The starting design is a 73-residue, four-helix minibinder, modelled against a CENP-V/GFA domain-containing protein from Ponticaulis.

Target sequence: MTDKITGSCLCGAVAYTATGPLHIMHHCHCRTCQKTHSSAFTTTVGVSWDGFDWTRGEEVVTFYESSPGKRRWFCPQCGSHLMADFAADKIRRLRVGCVDEGLTLKPDRHIWASHKADWFDFDDDLPRDAEGRPDW

Starting binder: GVSPEHEAAFEEFERIVREGSRYEPSQEAYEAIARMRRELGLEELYREFVRASTPAEAERAYERLKARFRELQ

Predicted starting complex, target first:
Amino acid sequence: MTDKITGSCLCGAVAYTATGPLHIMHHCHCRTCQKTHSSAFTTTVGVSWDGFDWTRGEEVVTFYESSPGKRRWFCPQCGSHLMADFAADKIRRLRVGCVDEGLTLKPDRHIWASHKADWFDFDDDLPRDAEGRPDW
Amino acid sequence: GVSPEHEAAFEEFERIVREGSRYEPSQEAYEAIARMRRELGLEELYREFVRASTPAEAERAYERLKARFRELQ
Repeated sequence: MTDKITGSCLCGAVAYTATGPLHIMHHCHCRTCQKTHSSAFTTTVGVSWDGFDWTRGEEVVTFYESSPGKRRWFCPQCGSHLMADFAADKIRRLRVGCVDEGLTLKPDRHIWASHKADWFDFDDDLPRDAEGRPDW
Repeated sequence: GVSPEHEAAFEEFERIVREGSRYEPSQEAYEAIARMRRELGLEELYREFVRASTPAEAERAYERLKARFRELQ
């Protein structure tokens, strides 16, 4: 059984499907995630590189290169961030806030918790890694 | 030519490619890599790397970048 996720941006100009096994889902508190998503953290889930397909707006969607080779894909019309990838990781990470259907996994931890926004307080018992995951 | 600063920037870029998301480079390292690319005329090859459609394509573009850097040394 292969998981299938669909997602789209706020305005609907960009949409995708992601099929295949899901990988690690977590809450990331790093400063880049805080700035790019204007939030205390962002929740992401890994999907297979080859299982991800833009189904609408591939010619519209663009990316910001936040570090060499790391691409953060967003809709330039509405600002929604949909996915980030880096070829060396061989997976892509969906920003789950744009998921419409099919997400069956739950987050297993907080990463970069040492960078947590001072105005945000944790409200769950998930593990809190100070930095990135060593088991990635 | 290639300066010591260019060599340090390229080593940092190699670390980023090798370690992937396990390593978060500093803003200074990102800026140093960008300056090195401009000064050594590597922007077109770099664009091929960042715009690659698959990991295999990215790896091939990365190898071409390494080869070009070695030619300039």

The binder gathers F13, I16, Y30, I33 and Y46 around the target's P68, part of a turn between strands. Binder V50 lies against target F63, E65 and R71, while binder loops reach target D89 and W49. All structures and binding effects here are computed, with no experimental measurements behind them.

## Trial 1: I16L/Y46S

Binding under I16L/Y46S is predicted to be greatly impaired. In the binder, I16 packed against target P68 and F86, while Y46 touched P68 and hydrogen-bonded to E65. The variant has no reliable placement. Shrinking a ring to serine may leave a gap, though the leucine could also contribute.

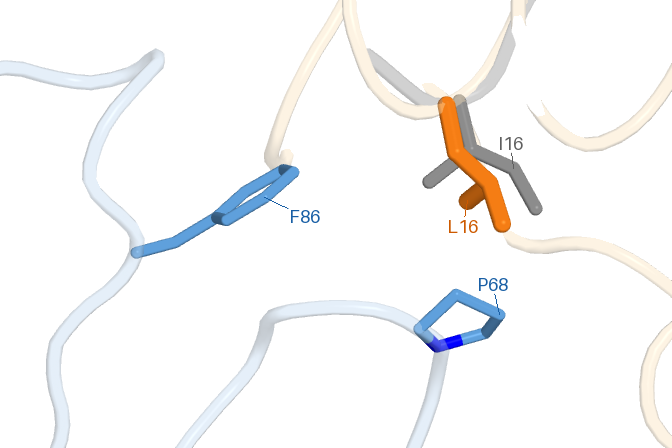
I16L overlaid on the earlier pose near target P68 and F86, with the old side chain gray, the new one orange and target residues blue. Only one of the repeated predictions is pictured each time, with dashes for its possible hydrogen bonds; some don't hold up in repeat predictions, and the text doesn't count them.

## Trial 2: S53E

The binder is changed by S53E, and a large predicted loss of binding follows. Loop residue S53 made a backbone hydrogen bond to target W49; now the model cannot settle on a pose. Glutamate has the same backbone, so its length or charge is the likelier problem.

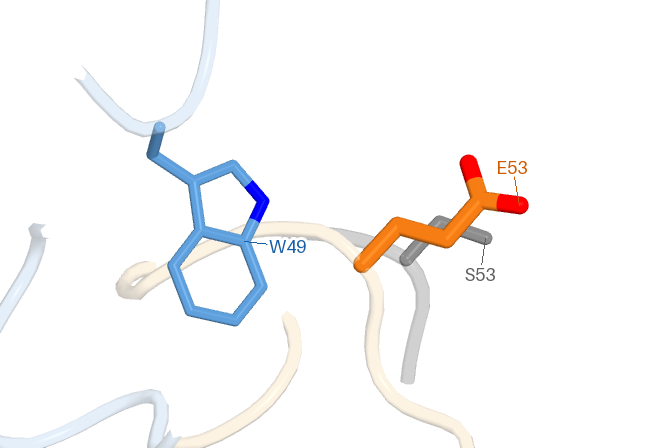
S53E overlaid on the earlier pose beside target W49.

## Trial 3: V17A/S53E

Carrying V17A/S53E, the binder is expected to attach far less firmly. V17, in its first helix, only grazed target F86 and A88. Trimming it does not rescue the glutamate, and the placement is again uncertain.

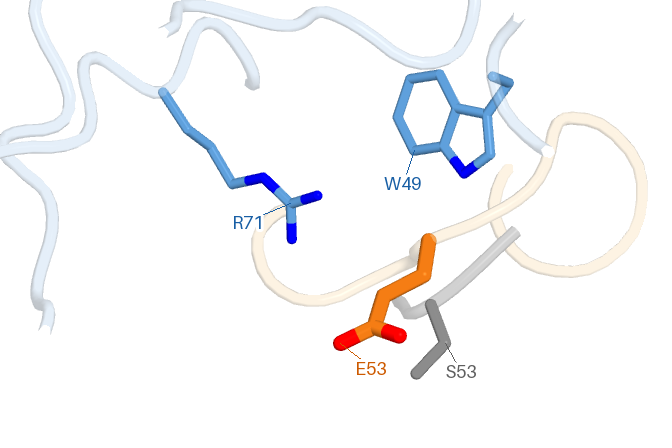
S53E overlaid on the earlier pose near target W49 and R71.

## Trial 4: Y30N

Given Y30N, the model expects much better binding. The tyrosine, in the binder's second helix, hydrogen-bonded to the backbone of target E65 and packed against S67 and P68. Asparagine gives up that bond but keeps the packing, so a compact polar side chain may fit this turn more comfortably. This becomes the working design.

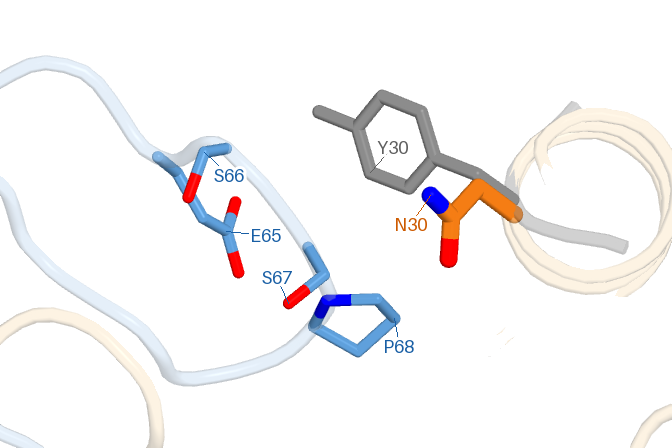
Y30N beside target E65, S66, S67 and P68.

## Trial 5: P55F

Next comes P55F, which sharply diminishes predicted binding. Proline, at the start of the binder's fourth helix, rested against target W49 and K90. Phenylalanine keeps both and adds A87, so the contacts do not explain the loss.

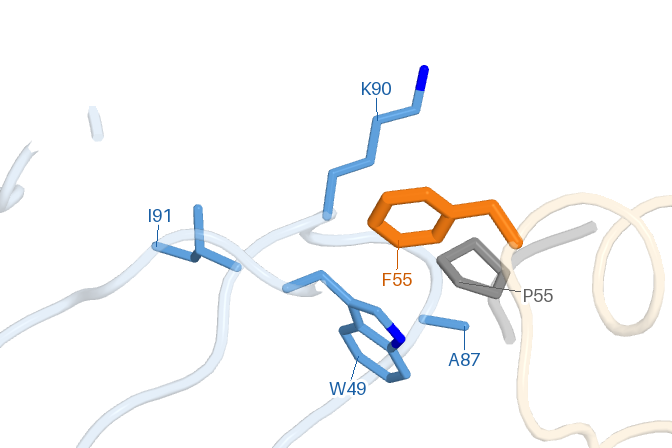
P55F among target W49, A87, K90 and I91.

## Trial 6: Y46F

Predicted binding under Y46F is roughly preserved. Removing the hydroxyl from this third-helix residue costs its contact with target E65, but the ring stays on P68. Hydrogen bonds appear from binder G20 to target K70 and from binder N30 to target S66 and S67, perhaps compensating. The working design keeps its tyrosine.

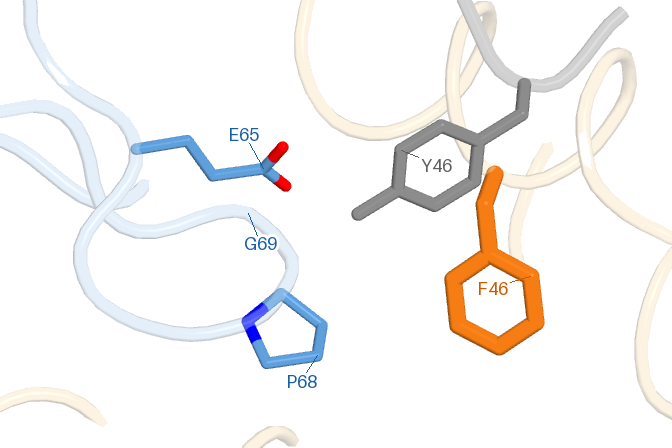
Y46F near target E65, P68 and G69.

## Trial 7: S21D/P25I/S53E/R68K

With S21D/P25I/S53E/R68K, the predicted result is severe impairment. Binder S21 hydrogen-bonded to target D89. Aspartate gains a salt bridge to target K70 but puts negative charge beside D89, a plausible penalty.

In the binder, I25 only brushes target S67, where proline packed, and position 68 makes no lasting contact either way. E53 keeps its backbone bond here, although it was harmful alone. The blame cannot be divided.

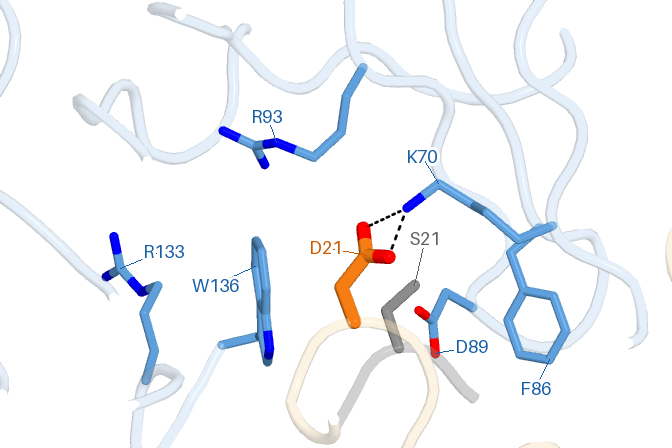
S21D with nearby target residues including K70, D89 and W136.

## Trial 8: V17K/N30S/Y46R/V50K

Carrying V17K/N30S/Y46R/V50K, the binder should hold much less firmly in the model, which finds no dependable pose. Binder Y46 and V50 supplied packing around target P68 and F63. Long, positive replacements may suit those surfaces poorly, particularly near target R71. The changes at 17 and 30 could matter too.

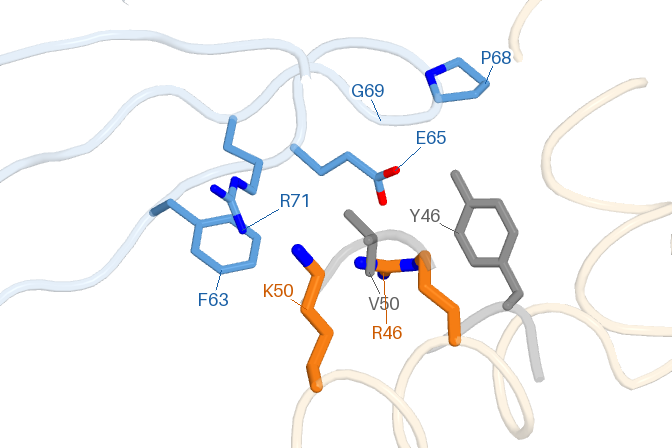
V50K and Y46R overlaid on the earlier pose near target F63, E65, P68, G69 and R71.

## Trial 9: A52R/E59R

Given A52R/E59R, much weaker binding is expected. Binder position 52 keeps its backbone hydrogen bond to target R71, and 59 has no stable contact before or after. Added positive charge near R71 might be unfavorable, but the contacts show no clear cause.

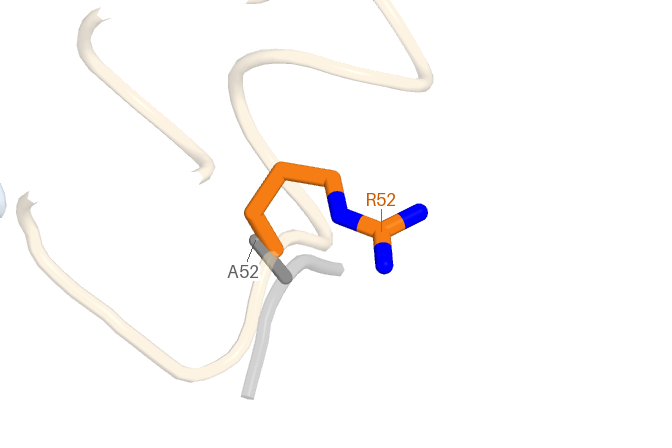
A52R, with no target residue close enough to be drawn.

## Trial 10: E11R/Y46F/P55F/E59R

Here the changes are E11R/Y46F/P55F/E59R, and predicted binding is enhanced. Binder F46 stays on target P68 and lets go of E65. Position 55 moves from target W49 and K90 to A88, D89 and K90. The new R59 grazes target A88, while R11 remains out of contact.

Elsewhere, binder E24 gains a salt bridge to target R72 and packs against C30. Binder G20 bonds to target K70, and S21 loses one bond to D89. P55F hurt alone and Y46F was neutral, so the benefit seems to depend on context. All four enter the working design.

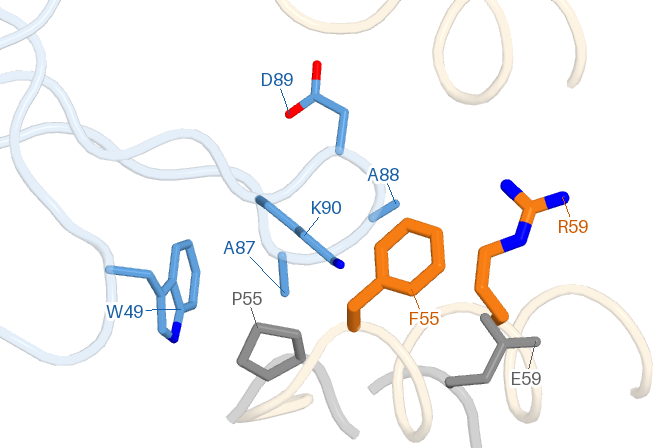
P55F and E59R near target W49, A87, A88, D89 and K90.

## Trial 11: F55Y

Binding under F55Y is predicted to be strongly impaired. The binder's ring still meets target A88 and K90 but loses D89. The added hydroxyl may be awkward to accommodate against this loop.

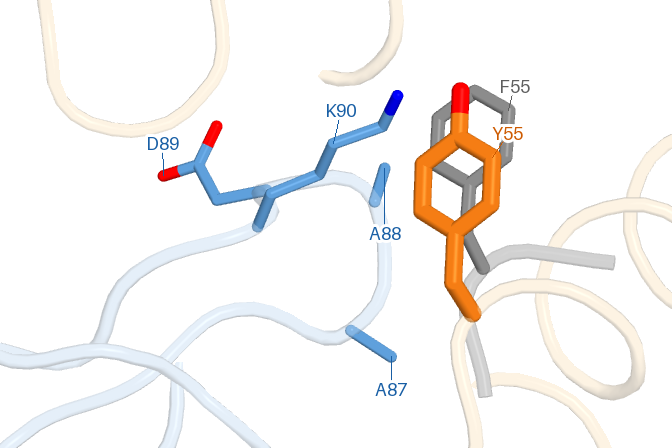
F55Y beside target A87, A88, D89 and K90.

## Trial 12: F13L/T54R

The binder is changed by F13L/T54R, and computed binding falls steeply, leaving no trustworthy pose. F13 packed against target P68, whereas T54 only skimmed A87. Aromatic rings stack well on proline, so leucine may be a poor substitute, though the bulky arginine is also a suspect.

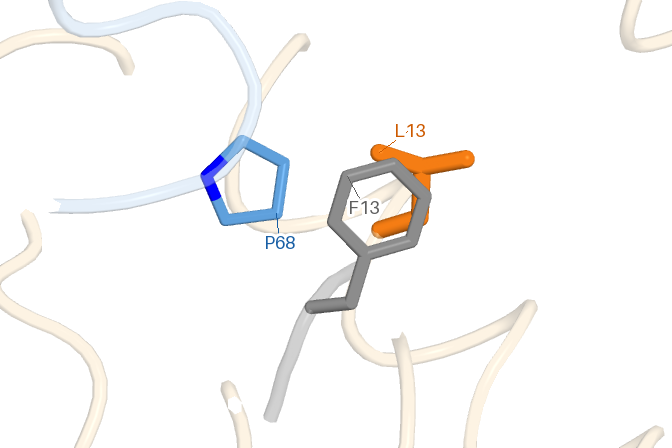
F13L beside target P68.

## Trial 13: I16V/Q27N/F46L/F49L

Carrying I16V/Q27N/F46L/F49L, the binder is predicted to attach far less firmly, and its position is unresolved. Its I16, F46 and F49 all packed against target P68, while Q27 lay lightly against target K35. Shrinking three neighbors at once probably loosens the pocket around the proline.

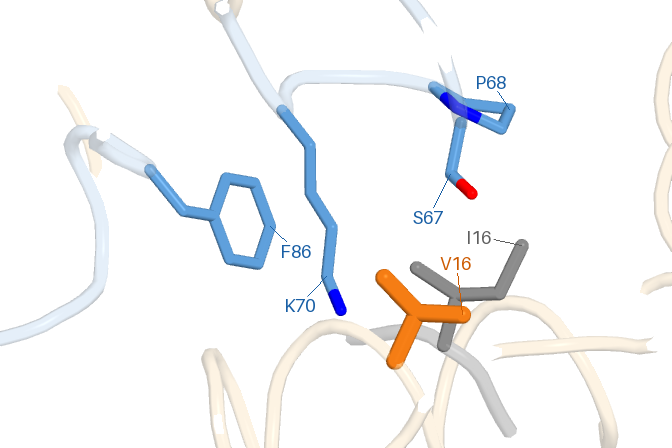
I16V near target S67, P68, K70 and F86.

## Trial 14: N30Y/R37F/S53E/T54E

Given N30Y/R37F/S53E/T54E, the model expects greatly diminished binding and offers no convincing pose. The changes remove binder N30, which hydrogen-bonded to target S66 and S67, and R37, which formed a salt bridge with target E65. They also put two acids in a loop that lightly touched target W49 and A87. Any of these could contribute.

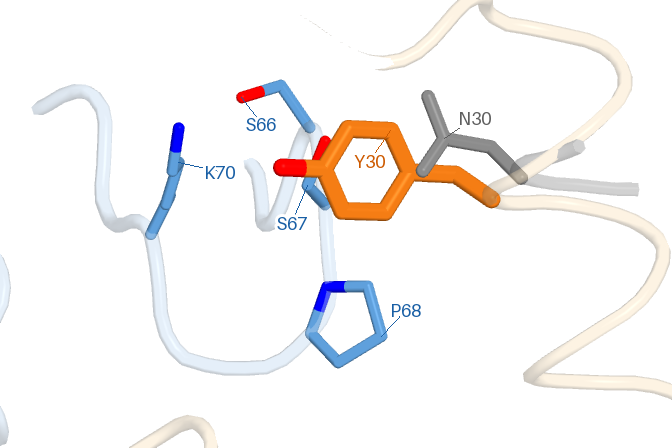
N30Y overlaid on the earlier pose near target S66, S67, P68 and K70.

## Trial 15: S21G/R51S

This trial examines S21G/R51S, which improves predicted binding. Binder S21 had a backbone bond to target D89 and packed against W136; glycine only brushes these, K70 and I91. Position 51 grazes target R71 before and after, and binder R59 gains a hydrogen bond to the backbone of target A88.

Glycine may let the loop relax, or losing arginine may ease repulsion from R71. Neither is tested alone, and both join the working design.

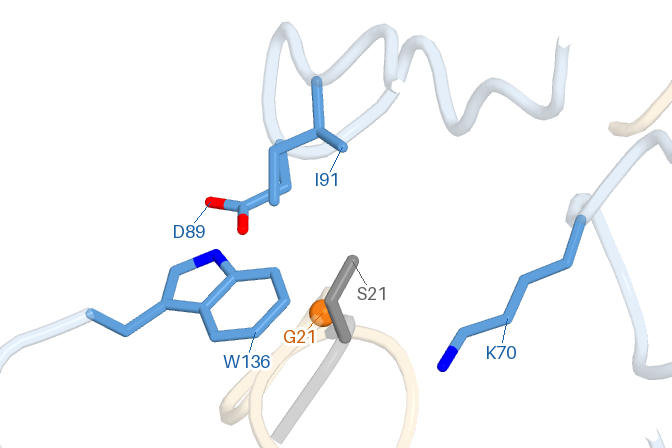
S21G near target K70, D89, I91 and W136.

## Trial 16: N30D

Under N30D, modelled binding is heavily impaired. Aspartate keeps the packing and hydrogen bond with target S67 but loses the bond to the S66 backbone. Binder A52 also loses its bond to target R71. Asparagine's amide can donate a hydrogen bond and charged aspartate cannot, which may explain the difference.

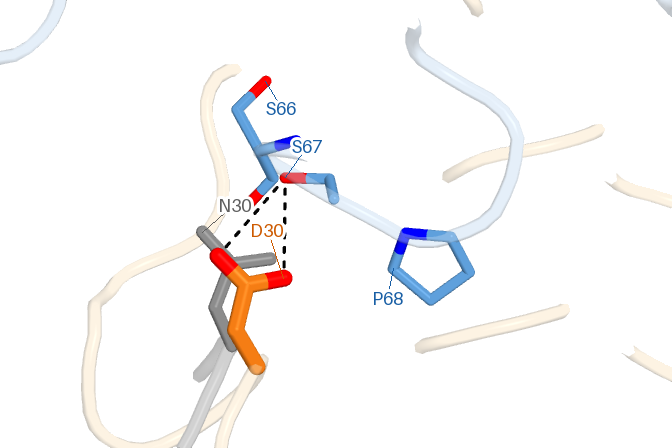
N30D beside target S66, S67 and P68.

## Trial 17: F49T

The binder is changed by F49T, and a large predicted impairment follows. Its third-helix phenylalanine spanned target P68, G69, F86 and A88. Threonine is probably too small and polar to cover that patch, and no reliable pose emerges.

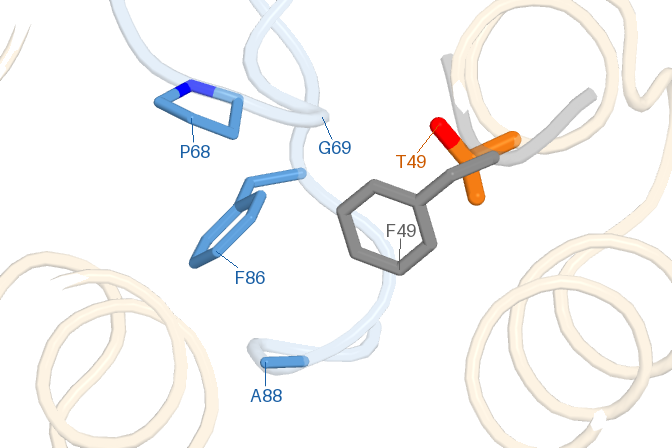
F49T near target P68, G69, F86 and A88.

## What the target wants

The best design comes from trial 15 and carries E11R/S21G/Y30N/Y46F/R51S/P55F/E59R. It has a confidently modelled interface and is predicted to bind far better than the start.

Final binder: GVSPEHEAAFREFERIVREGGRYEPSQEANEAIARMRRELGLEELFREFVSASTFAEARRAYERLKARFRELQ

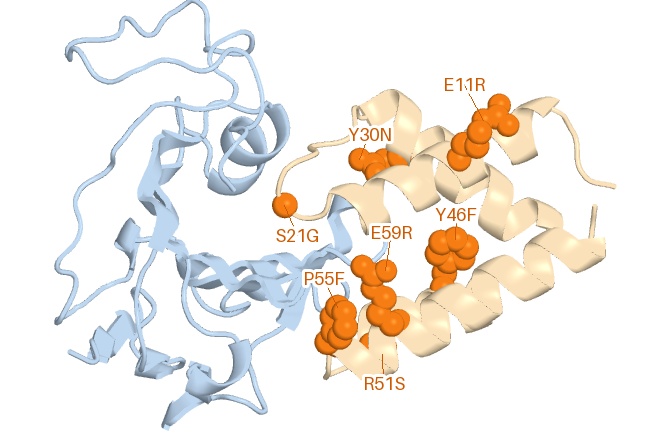
The final complex, with the target pale blue, the binder pale orange and side chains that differ from the start as orange spheres.

The predictions favor a full hydrophobic pocket around target P68, built from binder F13, I16, I33, F46 and F49, with V50 against target F63. The evidence is most direct for the large ring at 49. At 46, either phenylalanine or tyrosine serves.

Around that pocket, they favor a compact, neutral amide at binder position 30, facing target S66 and S67. The best design also pairs binder E24 with target R72 and binder R37 with target E65, and makes backbone bonds to target K70 and R71. Small residues at binder 21 and 51 do well together. At 55, phenylalanine does well only alongside other changes, and tyrosine is a poor replacement.

The predictions argue against shrinking the pocket residues or putting charge into them, and against tyrosine or aspartate at binder 30. They also disfavor glutamate at binder 53 and, less certainly, an acid at binder 21 beside target D89.